Look first at a phenylalanine. It is the only aromatic side chain in the patch we care about, exposed on a loop of a bacterial Smr domain-containing protein, with two serines just before it. Our question is what a nanobody has to offer this patch. Here is the protein we are aiming at.

Target, Smr domain-containing protein: MSVRIVNVEEGFPTRDQALQKLAAAMPRARKDGITVLKVIHGYGSTGVGGILRPVIRNFLRQEKEAGSIQLFVNGESFSSFDTRSKQLLAGAPELLLDSDLGGNNKGVTLILL

And here is the nanobody we begin with.

Starting binder: QVQLAETGGGLVQPGGARTLSCAASESILSNSLIGWYRQAPGKPRELVAEINSKGNAAYGDSLKGRFTISRDNAANTVNLQMNNLAPEDTALYYCNAWAIVDFAVVDYWGQGTQVTVSS

A model of the two together, with the target as the first chain:
Amino acid sequence: MSVRIVNVEEGFPTRDQALQKLAAAMPRARKDGITVLKVIHGYGSTGVGGILRPVIRNFLRQEKEAGSIQLFVNGESFSSFDTRSKQLLAGAPELLLDSDLGGNNKGVTLILL
Amino acid sequence: QVQLAETGGGLVQPGGARTLSCAASESILSNSLIGWYRQAPGKPRELVAEINSKGNAAYGDSLKGRFTISRDNAANTVNLQMNNLAPEDTALYYCNAWAIVDFAVVDYWGQGTQVTVSS
Repeated sequence: MSVRIVNVEEGFPTRDQALQKLAAAMPRARKDGITVLKVIHGYGSTGVGGILRPVIRNFLRQEKEAGSIQLFVNGESFSSFDTRSKQLLAGAPELLLDSDLGGNNKGVTLILL
Repeated sequence: QVQLAETGGGLVQPGGARTLSCAASESILSNSLIGWYRQAPGKPRELVAEINSKGNAAYGDSLKGRFTISRDNAANTVNLQMNNLAPEDTALYYCNAWAIVDFAVVDYWGQGTQVTVSS
């Protein structure tokens, strides 16, 4: 498997707990030969997703700038029309069959490690 | 050997409509990201629309909502409905399948079907 799913909204975590879960998952995924992380953080008004999405995406922006990840793609942009999505697909071809490809899922973000 | 077959091209008046069909085996359609591409004379080939095996569709911004891609599982086709056609839509339209076969990615292309919108 070239893709691993990390659900960081499960259990209604604080921002710090969600970030810690993601940050811990990244080196484990690299060690296991995983090339893409699919992060489920949610979005919307009544859960923690409205809080987690901007926090997670800001953290990933910082990780990209630091060179710790190659790129990330917002789930709502995940399609072959997006250049970064093409790089994800090249790194993890099973994403061709992923249910969120072209699905406009604002509650996920995909990371190319 | 032909894995994808396009039909439905031809001459159309401005403002007209046309449906292109891409026929493929059930196994290709189930294991592929299917795309319609087009290439106008002197221009690079461009992705027009794509649909994954789950039915999620995505479109190029330049199409302004005029095109719809869909699957017809009974006919084993992926169809491109094109509405309000204009001369700039004149192109050779290709079906493409980006398929997973035995843990490898295989890129299938049709021969193309010409759509010509008269000026």

Both chains are numbered sequentially from their first residue, so the nanobody numbers do not follow an antibody scheme. Everything you hear today is computed, not measured: the structures are predicted, and each effect comes from comparing how a structure prediction model rates the interfaces. Whether any of these proteins really binds is unknown.

That phenylalanine is target Phe81. Binder Leu47, from the framework, and Ala58, from CDR2, rest against it. Next to it, binder Glu50 hydrogen-bonds to target Ser80, both side chain and backbone. On a second target loop, binder Asn52 hydrogen-bonds to the backbone of Asp98 and Leu101, Asn56 does the same with Ser99 and Leu101 while covering Gly102 and Gly103, and Lys54 sits over Ser99. The third region is a greasy helical face. There binder Leu33 meets Leu96 and also Leu101 from the loop, Trp98 covers Leu89 and Leu96, Ile100 covers Leu96 and Leu97, and Val105 touches Pro93.

Each mutant is compared with the parent, meaning the best design so far. A mutant that comes out ahead becomes the new parent; otherwise the parent stays. Try to guess each outcome before I give it.

## p.Asn56Leu + p.Ile100Asn

This mutant makes a polar residue greasy in CDR2 and a greasy one polar in CDR3. It is predicted to diminish binding greatly, and the parent stays. Leu56 still covers the target's Gly102 and Gly103, but both hydrogen bonds to the backbone of Ser99 and Leu101 are gone. Asn100 leaves Leu96 and Leu97 and touches Pro93 instead. Lys54 also loses Ser99, and Asn52 loses its bond to Asp98. A likely reason is that leucine cannot replace the hydrogen bonds of asparagine, though the swap at 100 may share the blame.

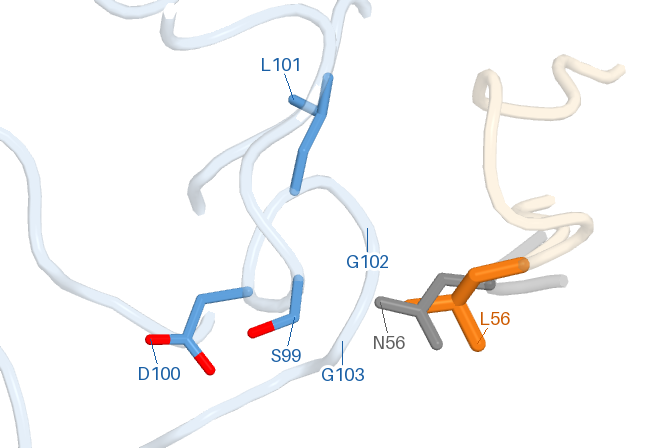
Binder p.Asn56Leu, old side chain in gray and new one in orange, beside target Ser99, Asp100, Leu101, Gly102 and Gly103 in blue. Each close-up shows one of several predicted models, with close polar atoms joined by dashes; the text counts only contacts that most of the models share.

## p.Asn52Lys + p.Tyr59Phe

Both swaps fall in CDR2: asparagine to lysine at 52, and the loss of a tyrosine hydroxyl at 59. The mutant underperforms in silico by a wide margin. In the parent, Asn52 bonds to the backbone of target Asp98 and Leu101, while Tyr59 only grazes Phe81. For the mutant, the model no longer settles on a reliable placement, so no new contacts can be read. Lysine is longer and charged, and may not fit where the short, neutral asparagine did. The parent stays.

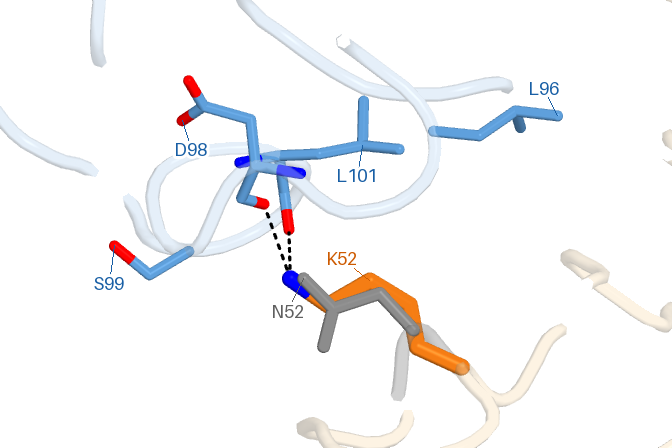
Binder p.Asn52Lys beside target Leu96, Asp98, Ser99 and Leu101.

## p.Ile100Leu + p.Phe103Gly

Now two CDR3 swaps: one greasy side chain for its isomer, and a large aromatic for no side chain at all. This mutant outperforms the parent in silico and takes its place. Leu100 keeps target Leu97, gives up Leu96, and gains Pro93 and Glu94. Residue 103 has no steady contact with the target before or after. Leucine's different branching may let it spread over more of the helix, but the two swaps came together, so neither can claim the gain. From here on the parent carries Leu100 and Gly103.

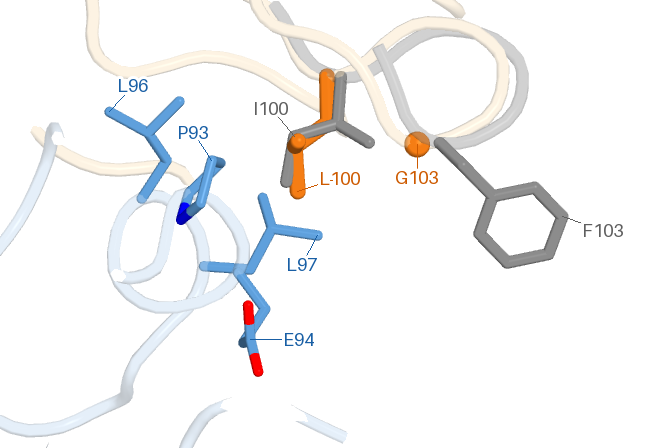
Binder p.Ile100Leu and p.Phe103Gly beside target Pro93, Glu94, Leu96 and Leu97.

## p.Ser53Val + p.Leu100Asn

Here CDR2 gains a greasy residue at 53 and CDR3 gives one up at 100. The prediction is level with the parent, which stays. Val53 now rests on target Leu97, which Ser53 only grazed. Asn100 keeps Pro93 but drops Glu94 and Leu97. Elsewhere, Asn52 now also rests against Leu101, and Trp98 reaches Lys86. One reading is that the new greasy contact at 53 offsets the one lost at 100, but the pair cannot prove it.

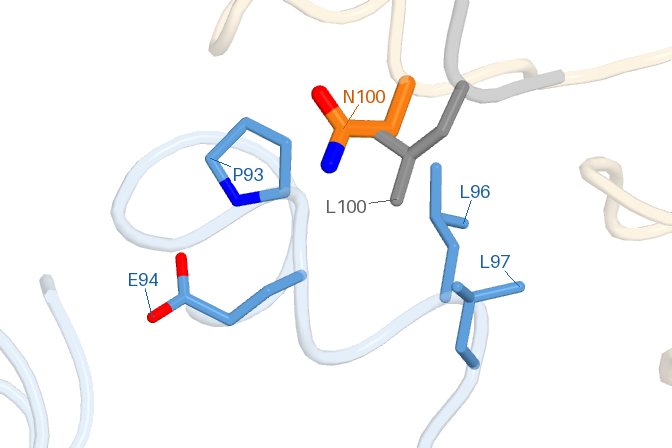
Binder p.Leu100Asn beside target Pro93, Glu94, Leu96 and Leu97.

## p.Asn52Trp + p.Asn56Lys

This mutant replaces both CDR2 asparagines that face the second loop, one with a large aromatic and one with a long, charged chain. It comes out far behind in the prediction. The parent's hydrogen bonds from 52 and 56 to the backbone of target Asp98, Ser99 and Leu101 have no dependable replacement, because the modelled complex is too uncertain to read. Both newcomers are much bigger than asparagine, and size alone may be enough to upset the fit. The parent stays.

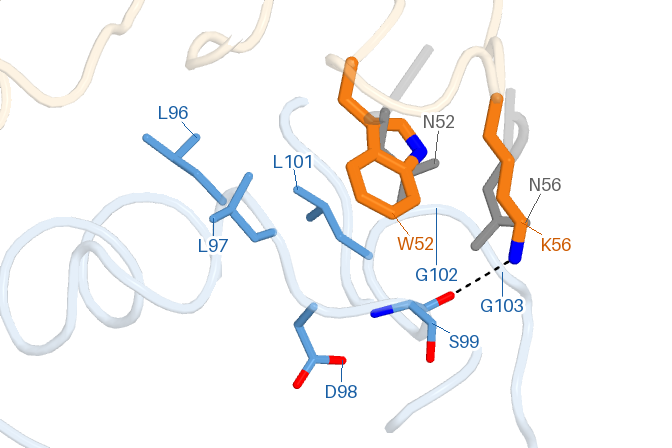
Binder p.Asn52Trp and p.Asn56Lys beside target Leu96, Leu97, Asp98, Ser99, Leu101, Gly102 and Gly103.

## p.Asn56Phe + p.Tyr59Met

An aromatic goes in at 56, and a flexible, greasy methionine replaces the tyrosine at 59. The mutant is predicted to impair binding, clearly but less drastically than the one before, and the parent stays. Phe56 rests on target Ser99, but the hydrogen bonds to Ser99 and Leu101 and the cover over Gly102 and Gly103 are lost. Met59 grazes Phe81 just as Tyr59 did, and Leu100 loses Glu94. Phenylalanine's side chain cannot hydrogen-bond, which probably counts against it here.

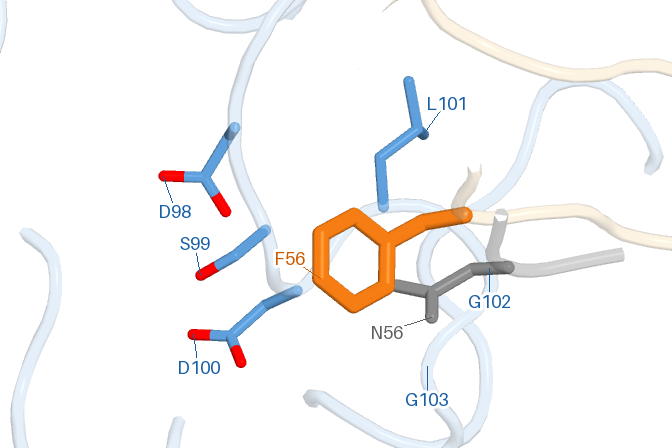
Binder p.Asn56Phe beside target Asp98, Ser99, Asp100, Leu101, Gly102 and Gly103.

## p.Asn56Ser + p.Ala58Tyr

One CDR2 residue shrinks while its near neighbour grows from alanine to tyrosine. Binding is predicted to drop sharply. The parent has Asn56 bonded to the second loop and small Ala58 against target Phe81; the mutant gives no placement firm enough to show what replaces them. Serine is shorter than asparagine and may not reach as far, while tyrosine may be too bulky for alanine's place. The data cannot separate the two, and the parent stays.

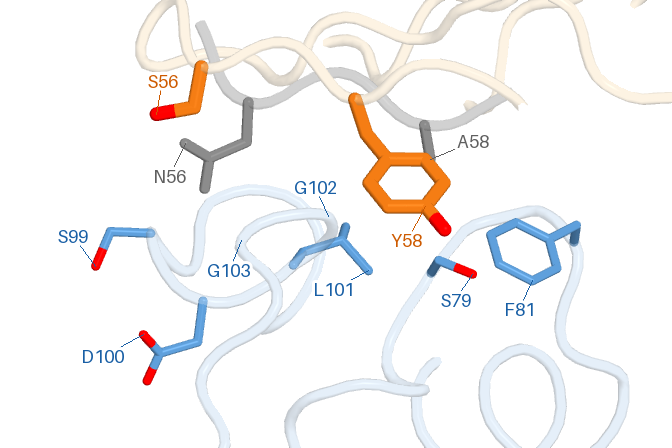
Binder p.Asn56Ser and p.Ala58Tyr beside target Ser79, Phe81, Ser99, Asp100, Leu101, Gly102 and Gly103.

## p.Ser32Tyr + p.Asn56Thr

In CDR1 a small serine becomes tyrosine, and in CDR2 Asn56 becomes threonine. This mutant, too, underperforms in silico by a large margin. Ser32 only grazes target Leu97 in the parent, whereas Asn56 is heavily engaged with the Ser99 to Gly103 stretch. The model cannot place the mutant with confidence. Threonine has a hydroxyl but no amide, so it may not stand in for asparagine's two backbone bonds; the bulk added at 32 could matter as well. The parent stays.

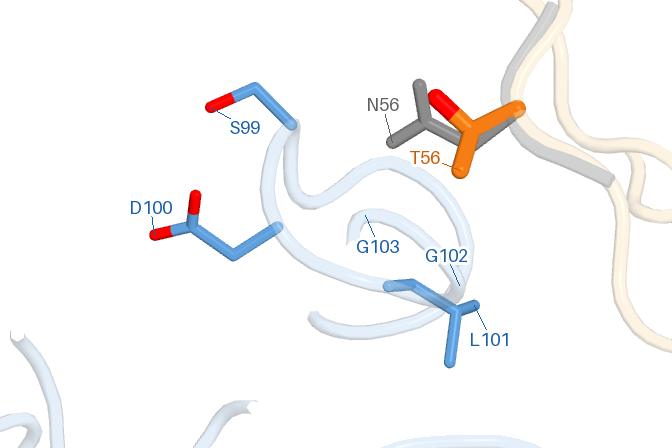
Binder p.Asn56Thr, laid onto the parent's pose, beside target Ser99, Asp100, Leu101, Gly102 and Gly103.

## p.Glu50Leu + p.Ala57Ser

At the start of CDR2, a charged glutamate becomes greasy, and further along an alanine gains a hydroxyl. The mutant is predicted to diminish binding severely. In the parent, Glu50 hydrogen-bonds to target Ser80 through both its side chain and its backbone, while Ala57 merely brushes Gly102. Nothing in the new model is certain enough to describe. Leucine cannot make those hydrogen bonds, which is the simplest explanation. The parent stays.

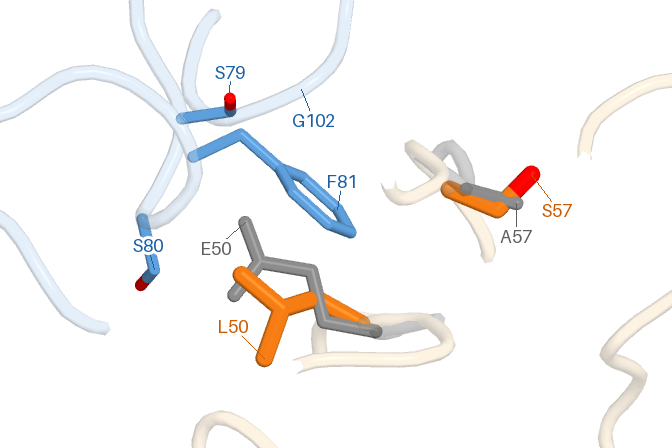
Binder p.Glu50Leu and p.Ala57Ser, laid onto the parent's pose, beside target Ser79, Ser80, Phe81 and Gly102.

## p.Ala58Ile + p.Leu100Met

Both swaps keep to greasy side chains, one larger in CDR2 and one more flexible in CDR3. The mutant still comes out far behind in the prediction. Ile58 moves from target Phe81 to Gly102, and Met100 keeps Pro93 but loses Glu94 and Leu97. The disturbance spreads: Leu33 and Trp98 both lose Leu96, Asn52 loses its bond to Asp98, and Trp98 picks up only Lys86. The extra bulk at 58 may push the loop out of place, though Met100 could contribute. The parent stays.

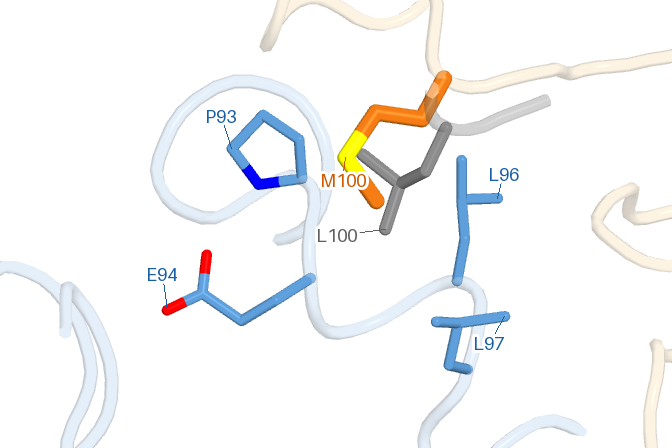
Binder p.Leu100Met beside target Pro93, Glu94, Leu96 and Leu97.

## p.Glu50Asn + p.Tyr59Arg

Position 50 comes up again, this time with a residue that can still hydrogen-bond, joined by arginine at 59. Binding is predicted to fall steeply. The parent's paired bonds from Glu50 to target Ser80 are not recovered in any placement the model trusts, and Tyr59's light touch on Phe81 cannot be traced either. Asparagine is shorter than glutamate and uncharged, so it may not reach Ser80 in the same way. Arg59 remains a possible culprit, and the parent stays.

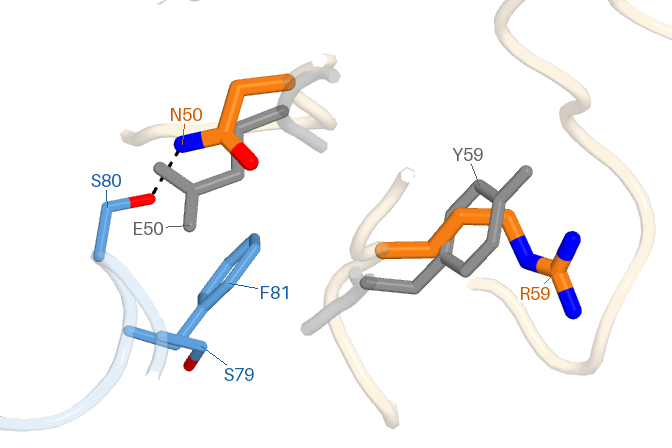
Binder p.Glu50Asn and p.Tyr59Arg beside target Ser79, Ser80 and Phe81.

## p.Ser53Ala + p.Tyr59Gln

These are two swaps at the margins of CDR2, removing a hydroxyl at 53 and an aromatic ring at 59. The mutant performs on a par with the parent in silico, and the parent stays. Ala53 grazes target Leu97 as Ser53 did, and Gln59 grazes Phe81 as Tyr59 did. Where a side chain makes so little contact, changing it probably has little to disturb.

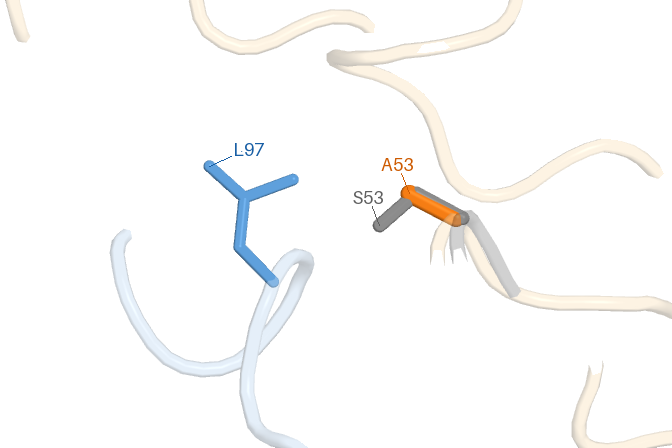
Binder p.Ser53Ala beside target Leu97.

## p.Asn52Tyr + p.Ala58Ile

Two CDR2 residues grow at once, Asn52 into tyrosine and Ala58 into isoleucine. The prediction puts this mutant far behind. The parent's bonds from Asn52 to the backbone of target Asp98 and Leu101, and Ala58's contact with Phe81, give way to an arrangement too doubtful to interpret. Tyrosine has a hydroxyl that can hydrogen-bond, but it is much larger than asparagine, so crowding is a reasonable guess. The parent stays.

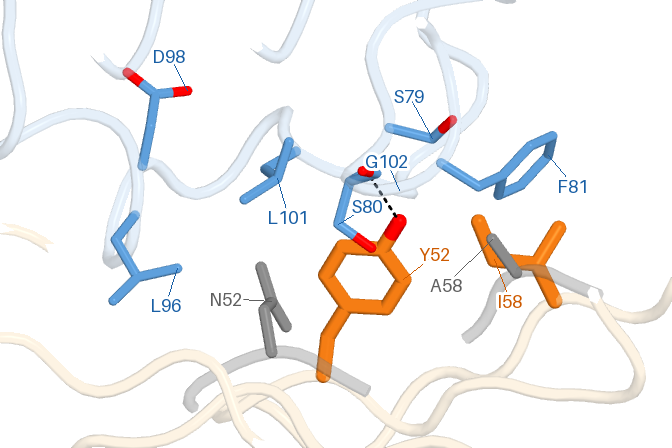
Binder p.Asn52Tyr and p.Ala58Ile beside target Ser79, Ser80, Phe81, Leu96, Asp98, Leu101 and Gly102.

## p.Ala57Pro + p.Leu100Trp

A rigid proline enters CDR2, and the largest natural side chain enters CDR3. The mutant is predicted to impair binding, by a plain margin. Yet Trp100 touches more of the target than Leu100 does: it keeps Pro93, Glu94 and Leu97 and adds Leu96. Asn52 also gains contact with Leu101, and Pro57 brushes Gly102 as Ala57 did. The contacts do not explain the loss, and they are a reminder that more contact is not always a better prediction. The parent stays.

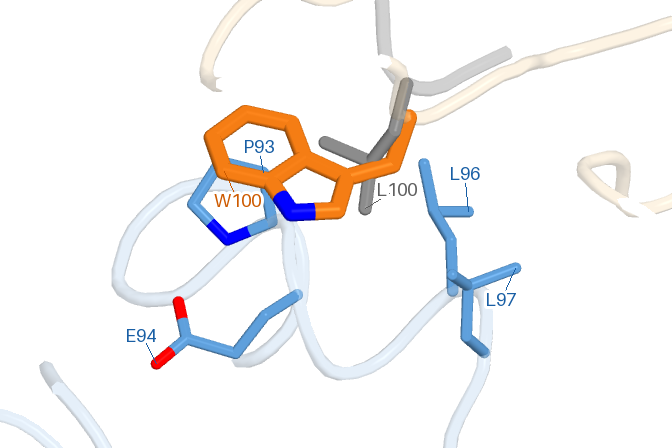
Binder p.Leu100Trp beside target Pro93, Glu94, Leu96 and Leu97.

## p.Asn52Asp + p.Tyr59Trp

Asparagine becomes aspartate at 52, almost the same size but negatively charged, and tyrosine becomes tryptophan at 59. In silico the mutant falls far short of the parent, which stays. Asn52's bonds to the backbone of target Asp98 and Leu101 have no readable successor, since the model is unsure of the whole arrangement. A negative charge close to the target's own Asp98 is likely to be unwelcome, though Trp59 may also do harm.

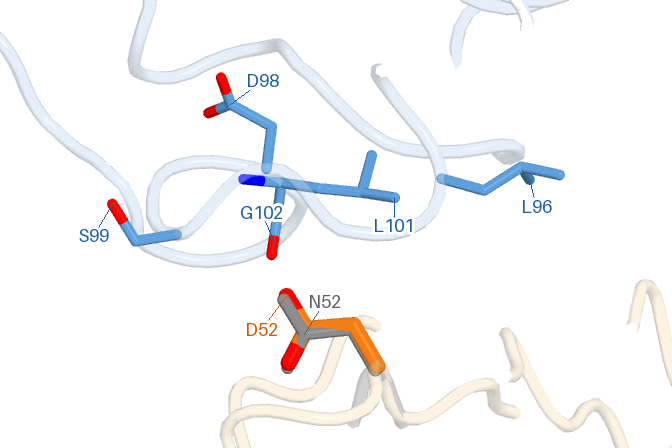
Binder p.Asn52Asp, laid onto the parent's pose, beside target Leu96, Asp98, Ser99, Leu101 and Gly102.

## p.Tyr59Met + p.Trp98Arg

Methionine returns at 59, now alongside a bold CDR3 swap from a large aromatic to a positively charged chain. The mutant is predicted to improve binding and becomes the parent. On paper it gives things up: Arg98 keeps target Leu96 but drops Leu89, and Asn52 loses its bond to Asp98, while Met59 still only grazes Phe81. The listed contacts do not account for the gain, and it belongs to the pair. The parent now carries Met59 and Arg98.

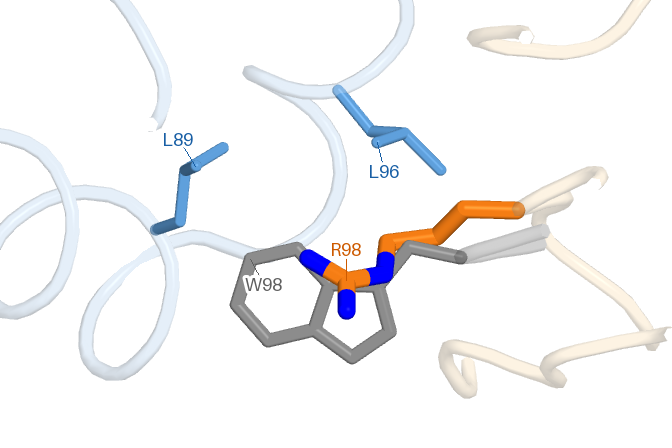
Binder p.Trp98Arg beside target Leu89 and Leu96.

## p.Lys54Asn + p.Val105Ile

In CDR2 a long, charged lysine becomes a short, neutral asparagine; in CDR3 valine gains one carbon. This mutant comes out ahead in the prediction and becomes the parent. Asn54 settles against target Ser99, which Lys54 by now only grazes. Ile105 keeps Pro93 and adds Leu89 and Leu96. The slightly larger greasy side chain probably fills the helical face better, but Asn54 may deserve part of the credit.

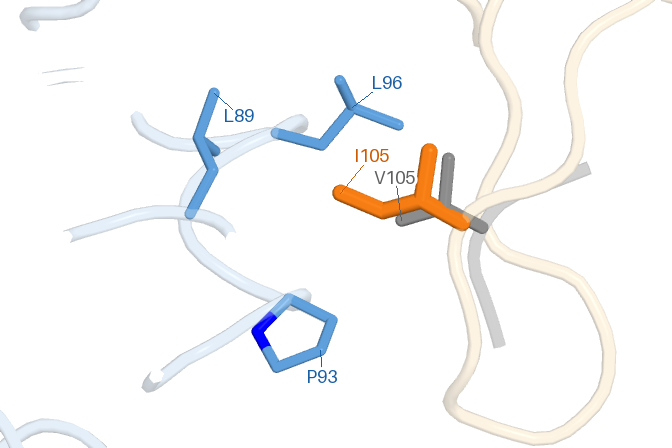
Binder p.Val105Ile beside target Leu89, Pro93 and Leu96.

## p.Leu33Tyr + p.Asn54Arg

A CDR1 leucine becomes tyrosine, and position 54 goes back to a long, positive side chain. Binding is predicted to suffer badly. Tyr33 still meets target Leu96 and Leu101, and Arg54 still meets Ser99. Glu50 even gains Phe81, and Asn52 gains a bond to the backbone of Ser99. But Asn56 loses its bond to Leu101 and its contact with Gly102. The larger side chains may shift the loop that holds Asn56, though which swap is responsible stays open. The parent stays.

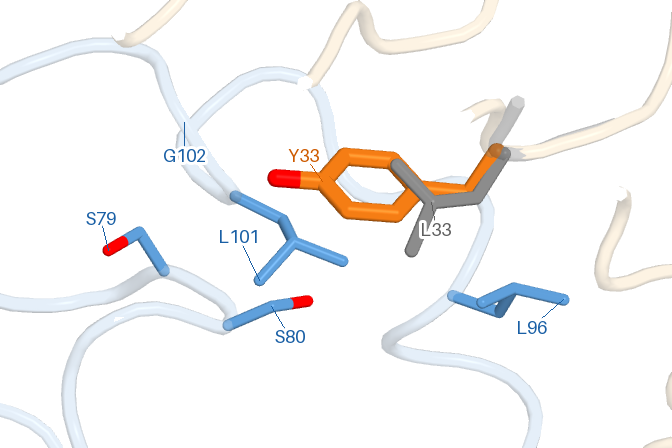
Binder p.Leu33Tyr beside target Ser79, Ser80, Leu96, Leu101 and Gly102.

## The best design

The best design is therefore the parent that came from p.Lys54Asn + p.Val105Ile. Against the starting nanobody it also carries p.Tyr59Met, p.Trp98Arg, p.Ile100Leu and p.Phe103Gly. It is predicted to be a far better binder than the start, with a confidently modelled interface.

Final binder: QVQLAETGGGLVQPGGARTLSCAASESILSNSLIGWYRQAPGKPRELVAEINSNGNAAMGDSLKGRFTISRDNAANTVNLQMNNLAPEDTALYYCNARALVDGAIVDYWGQGTQVTVSS

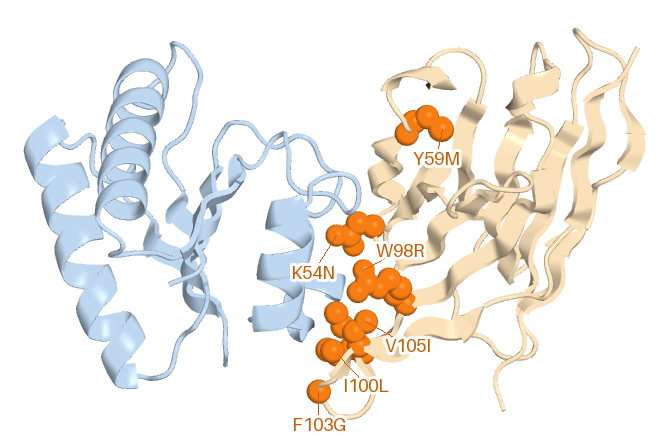
The whole final complex, target in pale blue and binder in pale orange, with the side chains that differ from the start as orange spheres.

## What this target wants

Start with the loops, where the predictions favor keeping precise polar contacts. Glu50 bonds to target Ser80, and both replacements tried there, leucine and asparagine, come with large predicted losses. Asn52 and Asn56 hold the backbone of the second loop. Every replacement at either position falls behind, whether greasy, aromatic, charged or small and polar. Each of those swaps had a partner, so the evidence is consistent rather than clean.

Beside Phe81, the predictions favor a small residue at 58: tyrosine and isoleucine both appear only in mutants that fall far behind. At 54, short and neutral asparagine belongs to a gain and arginine to a large loss, again with partners involved.

Against the helical face, greasy side chains of moderate size look best. Leucine at 100 and isoleucine at 105 sit in the best design, and leucine at 33 is worth keeping. Bigger is not safer, as tryptophan at 100 suggests, and asparagine at 100 once holds level, so that position has some tolerance. Arginine at 98 is favored along with Met59, for reasons the contacts do not show.

Positions 53 and 59 touch the target lightly and tolerate some changes. So the predictions favor leaving the polar anchors alone, avoiding bulk at 58, and looking for gains along the greasy CDR3 edge.